# What YaaL Asks of a Nanobody: Predicting One Substitution at a Time

The target is a YaaL family protein from uncultured Eubacterium sp.

Target sequence: MSNFFFHPKSQTMAQLLVDAIDHTKLEIDTAYRNFEHALEPDLIDCYIYQLQSAQMRYQFLLNCAKKDANTHIKR

Starting nanobody, numbered straight along the chain: QVQLQESGGGLVQPGGSLRLSCAASGSISSFFFLGWYRQAPGKQRELVAAIIIGGRTLYADSVKGRFTISRDNAKNTVYLQMNSLKPEDTAVYYCTAYSLSSNTRYWGQGTQVTVSS

Co-folded model of the target and the binder:
């Protein structure tokens, strides 16, 4: 098999974790902005839950990255 | 791990004032959200006032102009100044905080405010 035509970096576990971490950071930033711009008191709880969910997912993904033997090659 | 303790509730006549205090067992300078909610018997709990990131405050329409939320980071205390109180303000008032760094929301046990003639 030629590695030149197909490089699975975007499909490797390490790259999938990096992409998921980056997307979760954007999700946190979005939830942060929704909270900052909140005008409706009834939506505040929704935005707090949104922040909490994204933060929990971010921490999970960081823990997955720590278990990955290749976490240090991303320097 | 942070405990919130409300005080300052009580019985007051319409038009009167009360100041609620919420003492935290730890630093509040790191809290992303600090707020007061209230719940009257048979009603849903509702946000009354909040301090959110950047120091911006948010109030329920029913209390705007009458209530003021503030904080004293040195004393780890959040306040709710309640002026021009009305019978419809009668409720249990809860202090709440959200820490972004620990991703944890804390609640106090509540303090009763009763406004009656």
């Amino acid at each position: 098999m030629s590695n030149f035509f197909f490089h699975p970096k975007s499909q490797t576990m390490a790259q999938l974790l990096v992409d998921a971490i980056d997307h979760t950071k954007l999700e946190i930033d979005t939830a942060y902005r929704n909270f900052e711009h909140a005008l409706e008191p009834d939506l505040i709880d929704c935005y707090i839950y949104q922040l909490q969910s994204a933060q929990m997912r971010y921490q999970f993904l960081l823990n997955c990255a720590k278990k990955d033997a290749n976490t240090h090659i991303k320097r | 791990q942070v405990q919130l303790q409300e005080s300052g509730g009580g019985l007051v006549q319409p038009g009167g004032s009360l100041r609620l205090s919420c003492a935290a067992s730890g630093s509040i300078s790191s809290f992303f959200f600090l707020g007061w909610y209230r719940q009257a018997p048979g009603k849903q709990r509702e946000l009354v006032a909040a301090i959110i990131i950047g120091g911006r405050t948010l109030y329920a329409d029913s209390v705007k102009g009458r209530f003021t939320i503030s904080r004293d980071n040195a004393k780890n205390t959040v306040y709710l100044q309640m002026n021009s109180l009305k019978p419809e303000d009668t409720a249990v008032y809860y202090c709440t905080a959200y820490s972004l760094s620990s991703n944890t929301r804390y609640w106090g046990q509540g303090t009763q405010v009763t406004v009656s003639s």

Every structure and every outcome below is computed by a model; none has been tested in the laboratory.

## Y59W

Q: Y59, in the binder's CDR2, sits at the edge of the interface, only grazing the target's P41. The substitution swaps one large aromatic side chain for a larger one. Would Y59W make the binder better?

A: Probably not; predicted binding looks about unchanged, and the starting design remains the parent. W59 still only grazes P41. Nearby, the binder's L58 picks up the target's A38, while L100 loses a backbone hydrogen bond to Q55. A residue this peripheral likely has little to offer, whichever ring it carries.

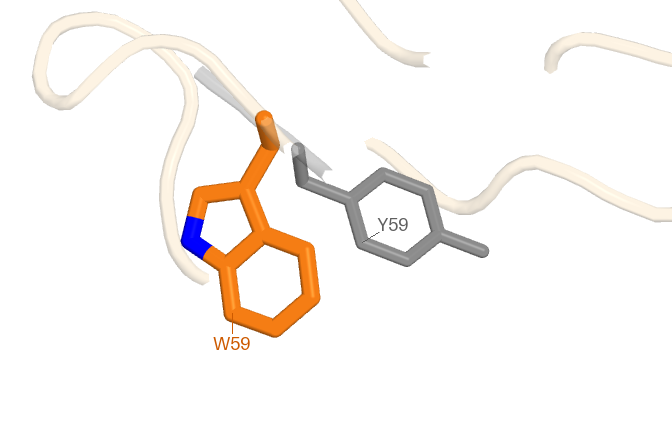
Close-up of Y59W, with the old side chain gray, the new one orange and blue reserved for target residues, none of which is close enough to be drawn. In every panel, a dashed line is a polar contact in that particular model; the text goes by what most predictions agree on, which may be fewer bonds.

## L58R and R105T

Q: Two substitutions arrive together. In CDR2, L58 rests against the target's I44 and becomes arginine. In CDR3, R105 forms a salt bridge with the target's D45, lies against I48, and becomes threonine. Is this variant predicted to improve on the parent?

A: No, it is a large step backward, and the parent stays. The model no longer settles on a placement it trusts, so there are no new contacts to read. One likely reason is charge and polarity: a positive charge is placed beside greasy I44, and the one facing acidic D45 is removed. The pair cannot show which change matters more.

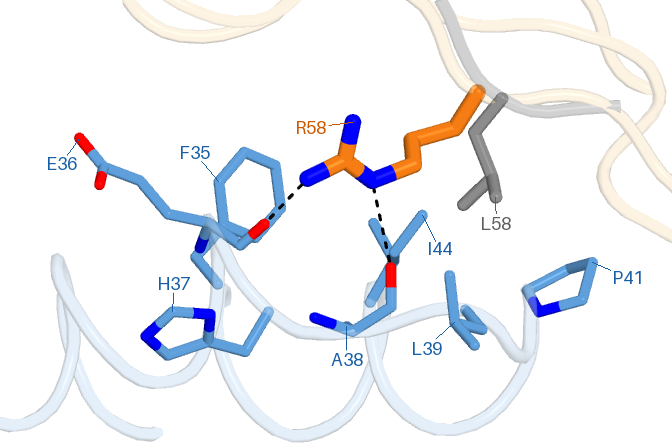
Close-up of L58R, with target residues F35, E36, H37, A38, L39, P41 and I44.

## R56Y and L58F

Q: Both substitutions fall in CDR2. The side chain of R56 hydrogen-bonds to the target's backbone at E36 and A38, where a helix gives way to a loop; it becomes tyrosine. L58, against I44, becomes phenylalanine. What is the net effect on predicted binding?

A: A large net loss, so the parent is kept. Again the model finds no placement it can stand behind. Tyrosine can hydrogen-bond but lacks arginine's charge and long, flexible reach, which may be what this spot needs. The bulkier ring at 58 could equally be at fault.

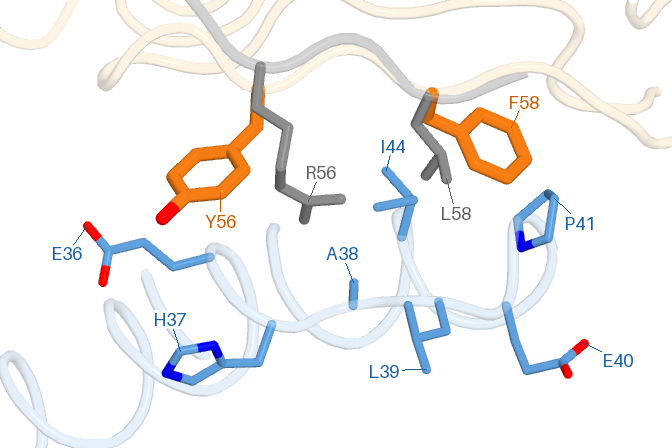
Close-up of R56Y and L58F laid onto the parent's pose, with target residues E36 to P41 and I44.

## Y98F and L100F

Q: Both residues belong to CDR3. Y98 nestles against the target's I48, L51 and Q52. L100 touches Q55 and also hydrogen-bonds to it through its backbone. Each becomes phenylalanine. Explain what this variant does to binding.

A: It is predicted to enhance it, and the variant becomes the new parent. F98 keeps all three of Y98's neighbors without the hydroxyl. F100 spreads over I28, Y32 and L51 as well as Q55, though the listed backbone bond to Q55 is gone. N103 adds a backbone hydrogen bond to Q52. The wider nonpolar contact at 100 is a plausible reason, but the two changes were not separated.

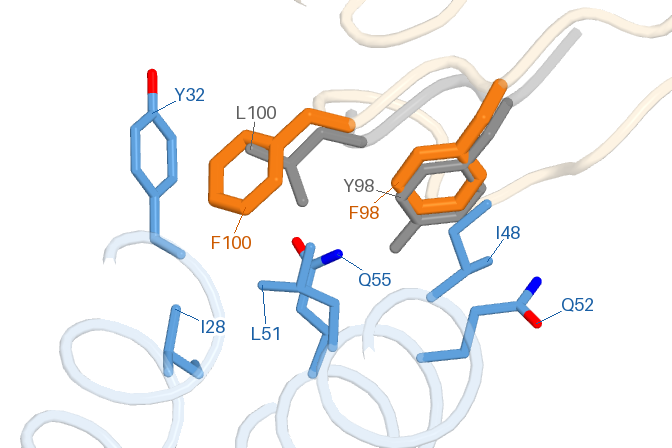
Close-up of Y98F and L100F, with target residues I28, Y32, I48, L51, Q52 and Q55.

## L58I

Q: In the current parent, L58 of CDR2 touches the target's L39, P41 and I44. Isoleucine has the same number of carbons, but branches closer to the backbone. Would L58I make the binder better?

A: Probably not; it is predicted to be worse, and the parent stands. I58 still meets P41 and I44 but loses L39. The difference in shape, rather than in greasiness, is the likely cause: leucine seems to fill this nonpolar patch more completely.

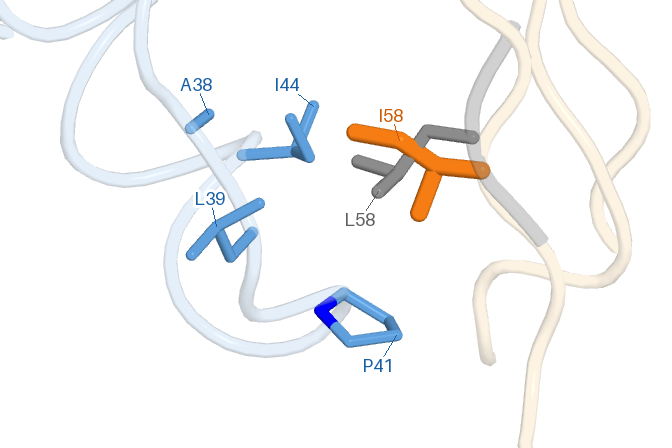
Close-up of L58I, with target residues A38, L39, P41 and I44.

## F32I

Q: F32, in CDR1, lies against the target's Y32, F35 and L51. The substitution replaces its broad ring with a smaller, branched, still nonpolar side chain. Is the F32I variant predicted to improve on the parent?

A: Yes, an improvement, and F32I is carried forward. The contacts of I32 itself shrink to F35 alone. Meanwhile the binder's I53, in CDR2, now touches the target's Y32, F35 and E36. Perhaps the smaller residue leaves room for I53 to settle in, so that a local loss is repaid next door.

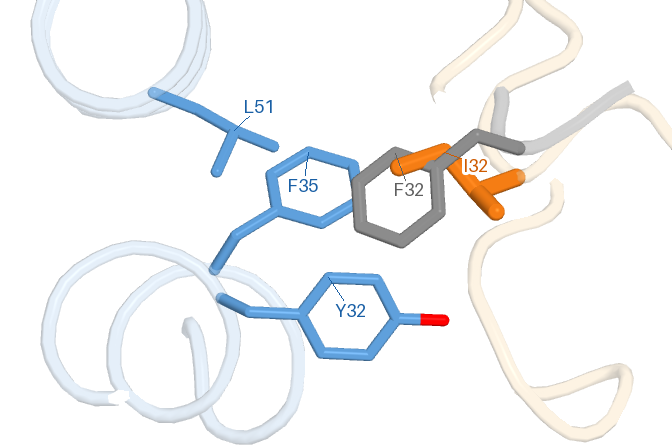
Close-up of F32I, with target residues Y32, F35 and L51.

## F100I and R105Y

Q: The parent's F100 covers the target's I28, Y32, L51 and Q55, and R105 pairs with D45 while touching I48. Both sit in CDR3. They become isoleucine and tyrosine. What is the net effect on predicted binding?

A: A large net loss; the parent is unchanged. I100 keeps Y32 and L51 but drops I28 and Q55. Y105 hydrogen-bonds to D45 and touches I48 and Y49, so contact there is not lacking. What it lacks is the positive charge to match acidic D45. That and the smaller side chain at 100 are both candidate reasons.

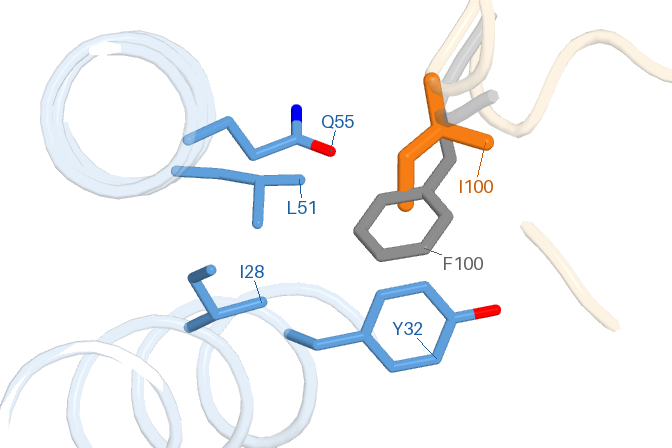
Close-up of F100I, with target residues I28, Y32, L51 and Q55.

## F100L and N103D

Q: F100 again faces I28, Y32, L51 and Q55. Its CDR3 companion N103 is a hub of hydrogen bonds: its backbone bonds to the target's Q52, its side chain bonds to the backbone of Q52, and it bonds to Q55 too. The substitutions give leucine and aspartate. Explain what they do to binding.

A: They are predicted to impair it severely, and the parent remains. No trustworthy placement emerges. Aspartate is close to asparagine in size but negatively charged and poorer at hydrogen bonding, which may spoil the network with the two glutamines. The loss of the ring at 100 may contribute as well.

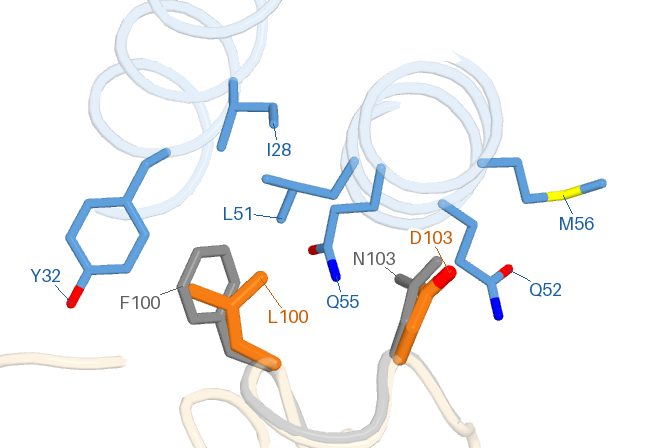
Close-up of N103D and F100L, with target residues I28, Y32, L51, Q52, Q55 and M56.

## F98A

Q: F98, in CDR3, sits against the target's I48, L51 and Q52. Alanine cuts its side chain back to a single carbon, and nothing else changes. Would F98A make the binder better?

A: Probably not; it looks far worse in the predictions, and the parent holds. The model loses its confident placement altogether. Because this substitution stands alone, the result points squarely at position 98. The likely reason is size: alanine is too small to cover the nonpolar surface that phenylalanine does.

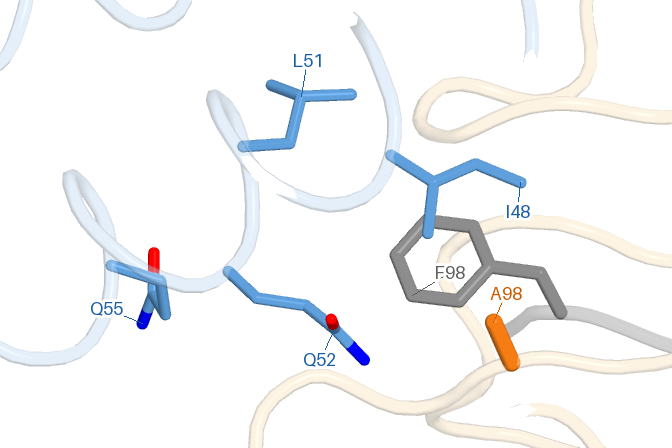
Close-up of F98A, with target residues I48, L51, Q52 and Q55.

## R56F

Q: The side chain of R56, in CDR2, still holds the target's backbone at E36 and A38 by hydrogen bonds. Phenylalanine is large but nonpolar. With no other change, is R56F predicted to improve on the parent?

A: No, it is a large step backward, and the parent stays in place. Once more there is no reliable placement. Phenylalanine's side chain cannot hydrogen-bond, so the grip on the target's backbone is presumably lost, and greasy bulk does not make up for it.

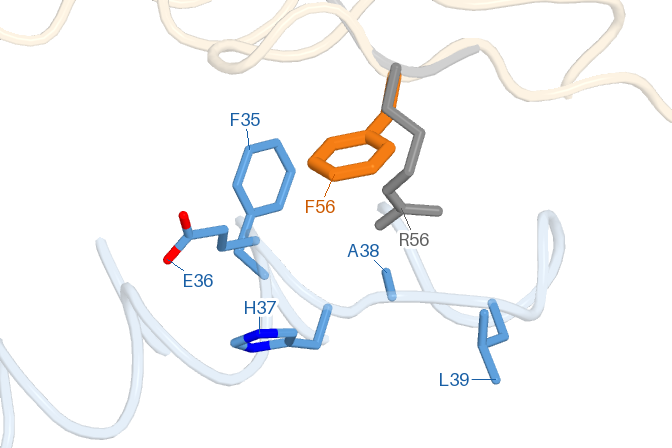
Close-up of R56F laid onto the parent's pose, with target residues F35, E36, H37, A38 and L39.

## F98S and F100I

Q: Here both CDR3 phenylalanines change. F98, against I48, L51 and Q52, becomes serine; F100, against I28, Y32, L51 and Q55, becomes isoleucine. What is the net effect on predicted binding?

A: A large net loss, with the parent retained. The model cannot place this variant with confidence. Serine is small and polar, a poor replacement for a ring on a largely nonpolar surface. That agrees with F98A, though F100I may add to the damage.

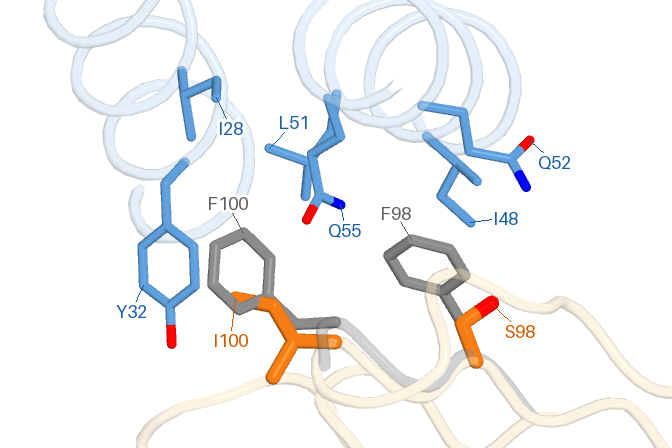
Close-up of F100I and F98S laid onto the parent's pose, with target residues I28, Y32, I48, L51, Q52 and Q55.

## F100M and R105Y

Q: Methionine is long, flexible and nonpolar. Here it replaces F100, which touches I28, Y32, L51 and Q55, while tyrosine replaces R105, the partner of D45. Explain what this variant does to binding.

A: It is predicted to impair it strongly, so the parent is kept. M100 reaches Y32 and Q55 but not I28 or L51. Y105 hydrogen-bonds to D45 and meets I48 and Y49. As before, a neutral residue facing D45 and thinner coverage at 100 are both plausible causes, and neither is isolated.

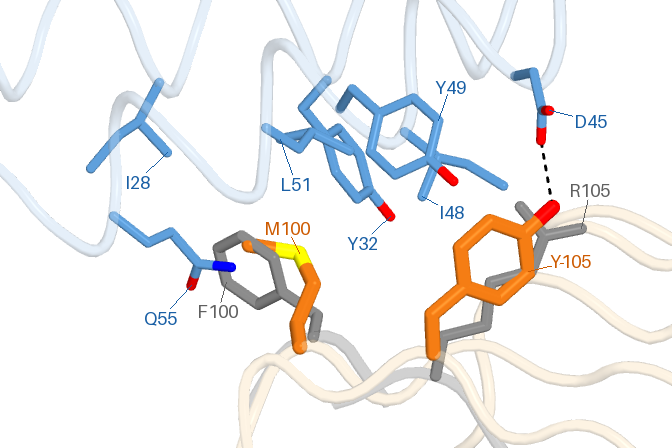
Close-up of F100M and R105Y, with target residues I28, Y32, D45, I48, Y49, L51 and Q55.

## Y59N and F98L

Q: Peripheral Y59, grazing P41 from CDR2, becomes asparagine. F98, the CDR3 ring over I48, L51 and Q52, becomes leucine. Would this variant be better?

A: Probably not; the prediction is far worse, and the parent remains. N59 still only grazes P41. L98 keeps I48 and Q52 but gives up L51. Elsewhere R56 gains H37, while I53 loses F35 and N103 loses its bond to Q55. Leucine's smaller nonpolar surface is the likelier culprit, but Y59N was not tested alone.

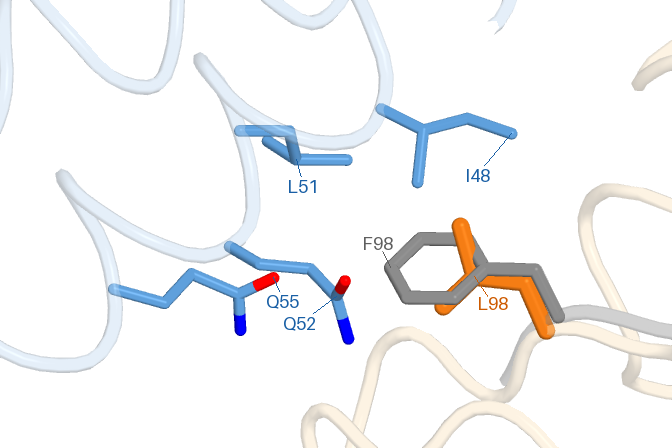
Close-up of F98L, with target residues I48, L51, Q52 and Q55.

## I32L and F100I

Q: I32, in CDR1, touches the target's F35 and becomes leucine. F100, in CDR3, touches I28, Y32, L51 and Q55 and becomes isoleucine. Is this variant predicted to improve on the parent?

A: No, it falls far behind, and the parent stands. L32 actually gains the target's Y32 alongside F35. But I100 keeps only Y32 and Q55, and I53 loses F35 and E36. The smaller side chain at 100 may explain part of the loss; the share due to I32L is unknown.

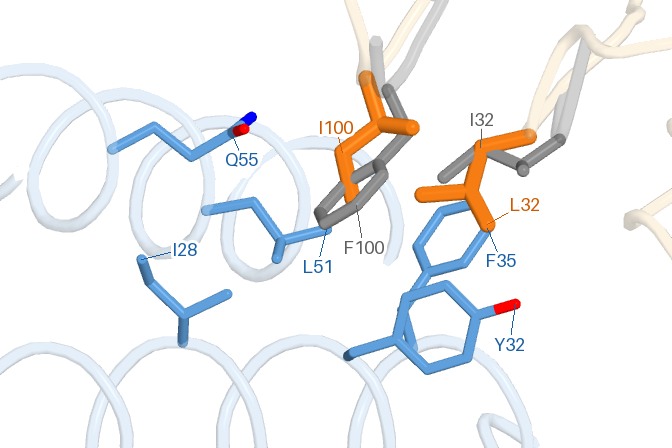
Close-up of F100I and I32L, with target residues I28, Y32, F35, L51 and Q55.

## I52W and N103L

Q: I52, in CDR2, touches the target's F35 and becomes tryptophan. N103, the CDR3 hub bonded to Q52 and Q55, becomes leucine. What is the net effect on predicted binding?

A: A large net loss; the parent is unchanged. W52 gains I44 and a side-chain hydrogen bond to the backbone of F35. L103 keeps its backbone bond to Q52 and touches Q55, but its nonpolar side chain cannot replace asparagine's hydrogen bonds. I53 also loses Y32 and F35. The missing polar bonds are a reasonable explanation, though I52W could share the blame.

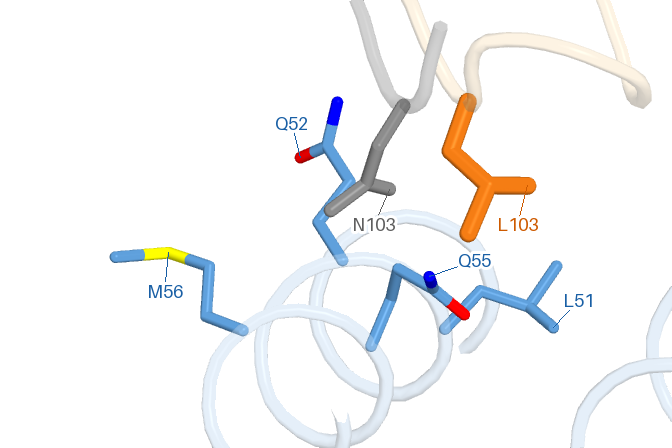
Close-up of N103L, with target residues L51, Q52, Q55 and M56.

## F33L and G54R

Q: F33, in CDR1, lies against the target's F35, I44 and I48 and becomes leucine. G54, in CDR2, has no steady contact with the target and becomes arginine. Explain what this variant does to binding.

A: It is predicted to enhance it, and the variant becomes the new parent. L33 keeps I44 and I48 but releases F35. R54 forms a salt bridge with E36, while R105 loses its touch on I48. The new pairing of opposite charges is an attractive explanation, but F33L was never separated from it.

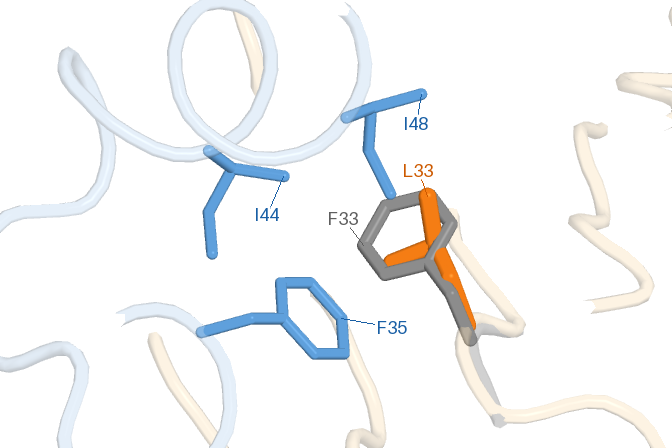
Close-up of F33L, with target residues F35, I44 and I48.

## The final design

This last parent is the best design overall, predicted to be far better than the start. It carries F32I, F33L, G54R, Y98F and L100F.

Final nanobody sequence: QVQLQESGGGLVQPGGSLRLSCAASGSISSFILLGWYRQAPGKQRELVAAIIIRGRTLYADSVKGRFTISRDNAKNTVYLQMNSLKPEDTAVYYCTAFSFSSNTRYWGQGTQVTVSS

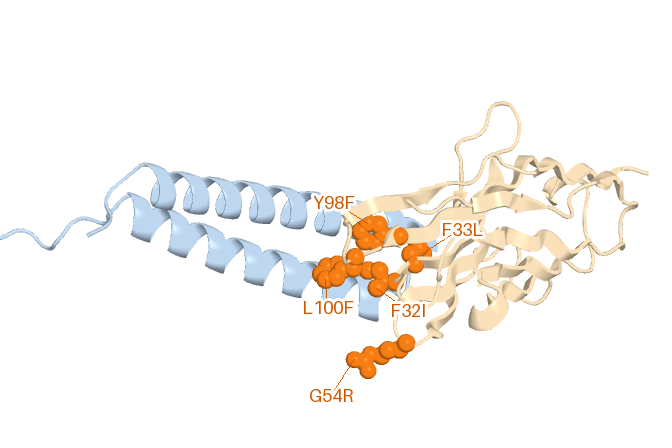
The whole final complex, target pale blue and binder pale orange, with the side chains that differ from the start as orange spheres.

## What this target wants from a binder

The predictions favor a greasy center ringed by well-placed polar and charged contacts. Position 98 needs a large aromatic: alanine alone fails badly, and serine and leucine fail in pairs. Position 100 also favors phenylalanine, since isoleucine, leucine and methionine all do poorly there, though always alongside another substitution.

In CDR2, position 58 wants leucine. Isoleucine alone is worse, and arginine and phenylalanine appear only in failing pairs. Position 56 wants arginine to hold the target's backbone at E36 and A38; phenylalanine alone fails badly.

In CDR1, bulk is not always a virtue: isoleucine beats phenylalanine at 32. Leucine at 33 is acceptable alongside G54R, whose positive charge suits E36.

Keep asparagine at 103 for its bonds to Q52 and Q55, and arginine at 105 to face D45; the evidence for both comes only from paired changes. Position 59 matters little when tyrosine becomes tryptophan. Above all, avoid trimming the CDR3 rings or trading the key polar side chains for greasy ones.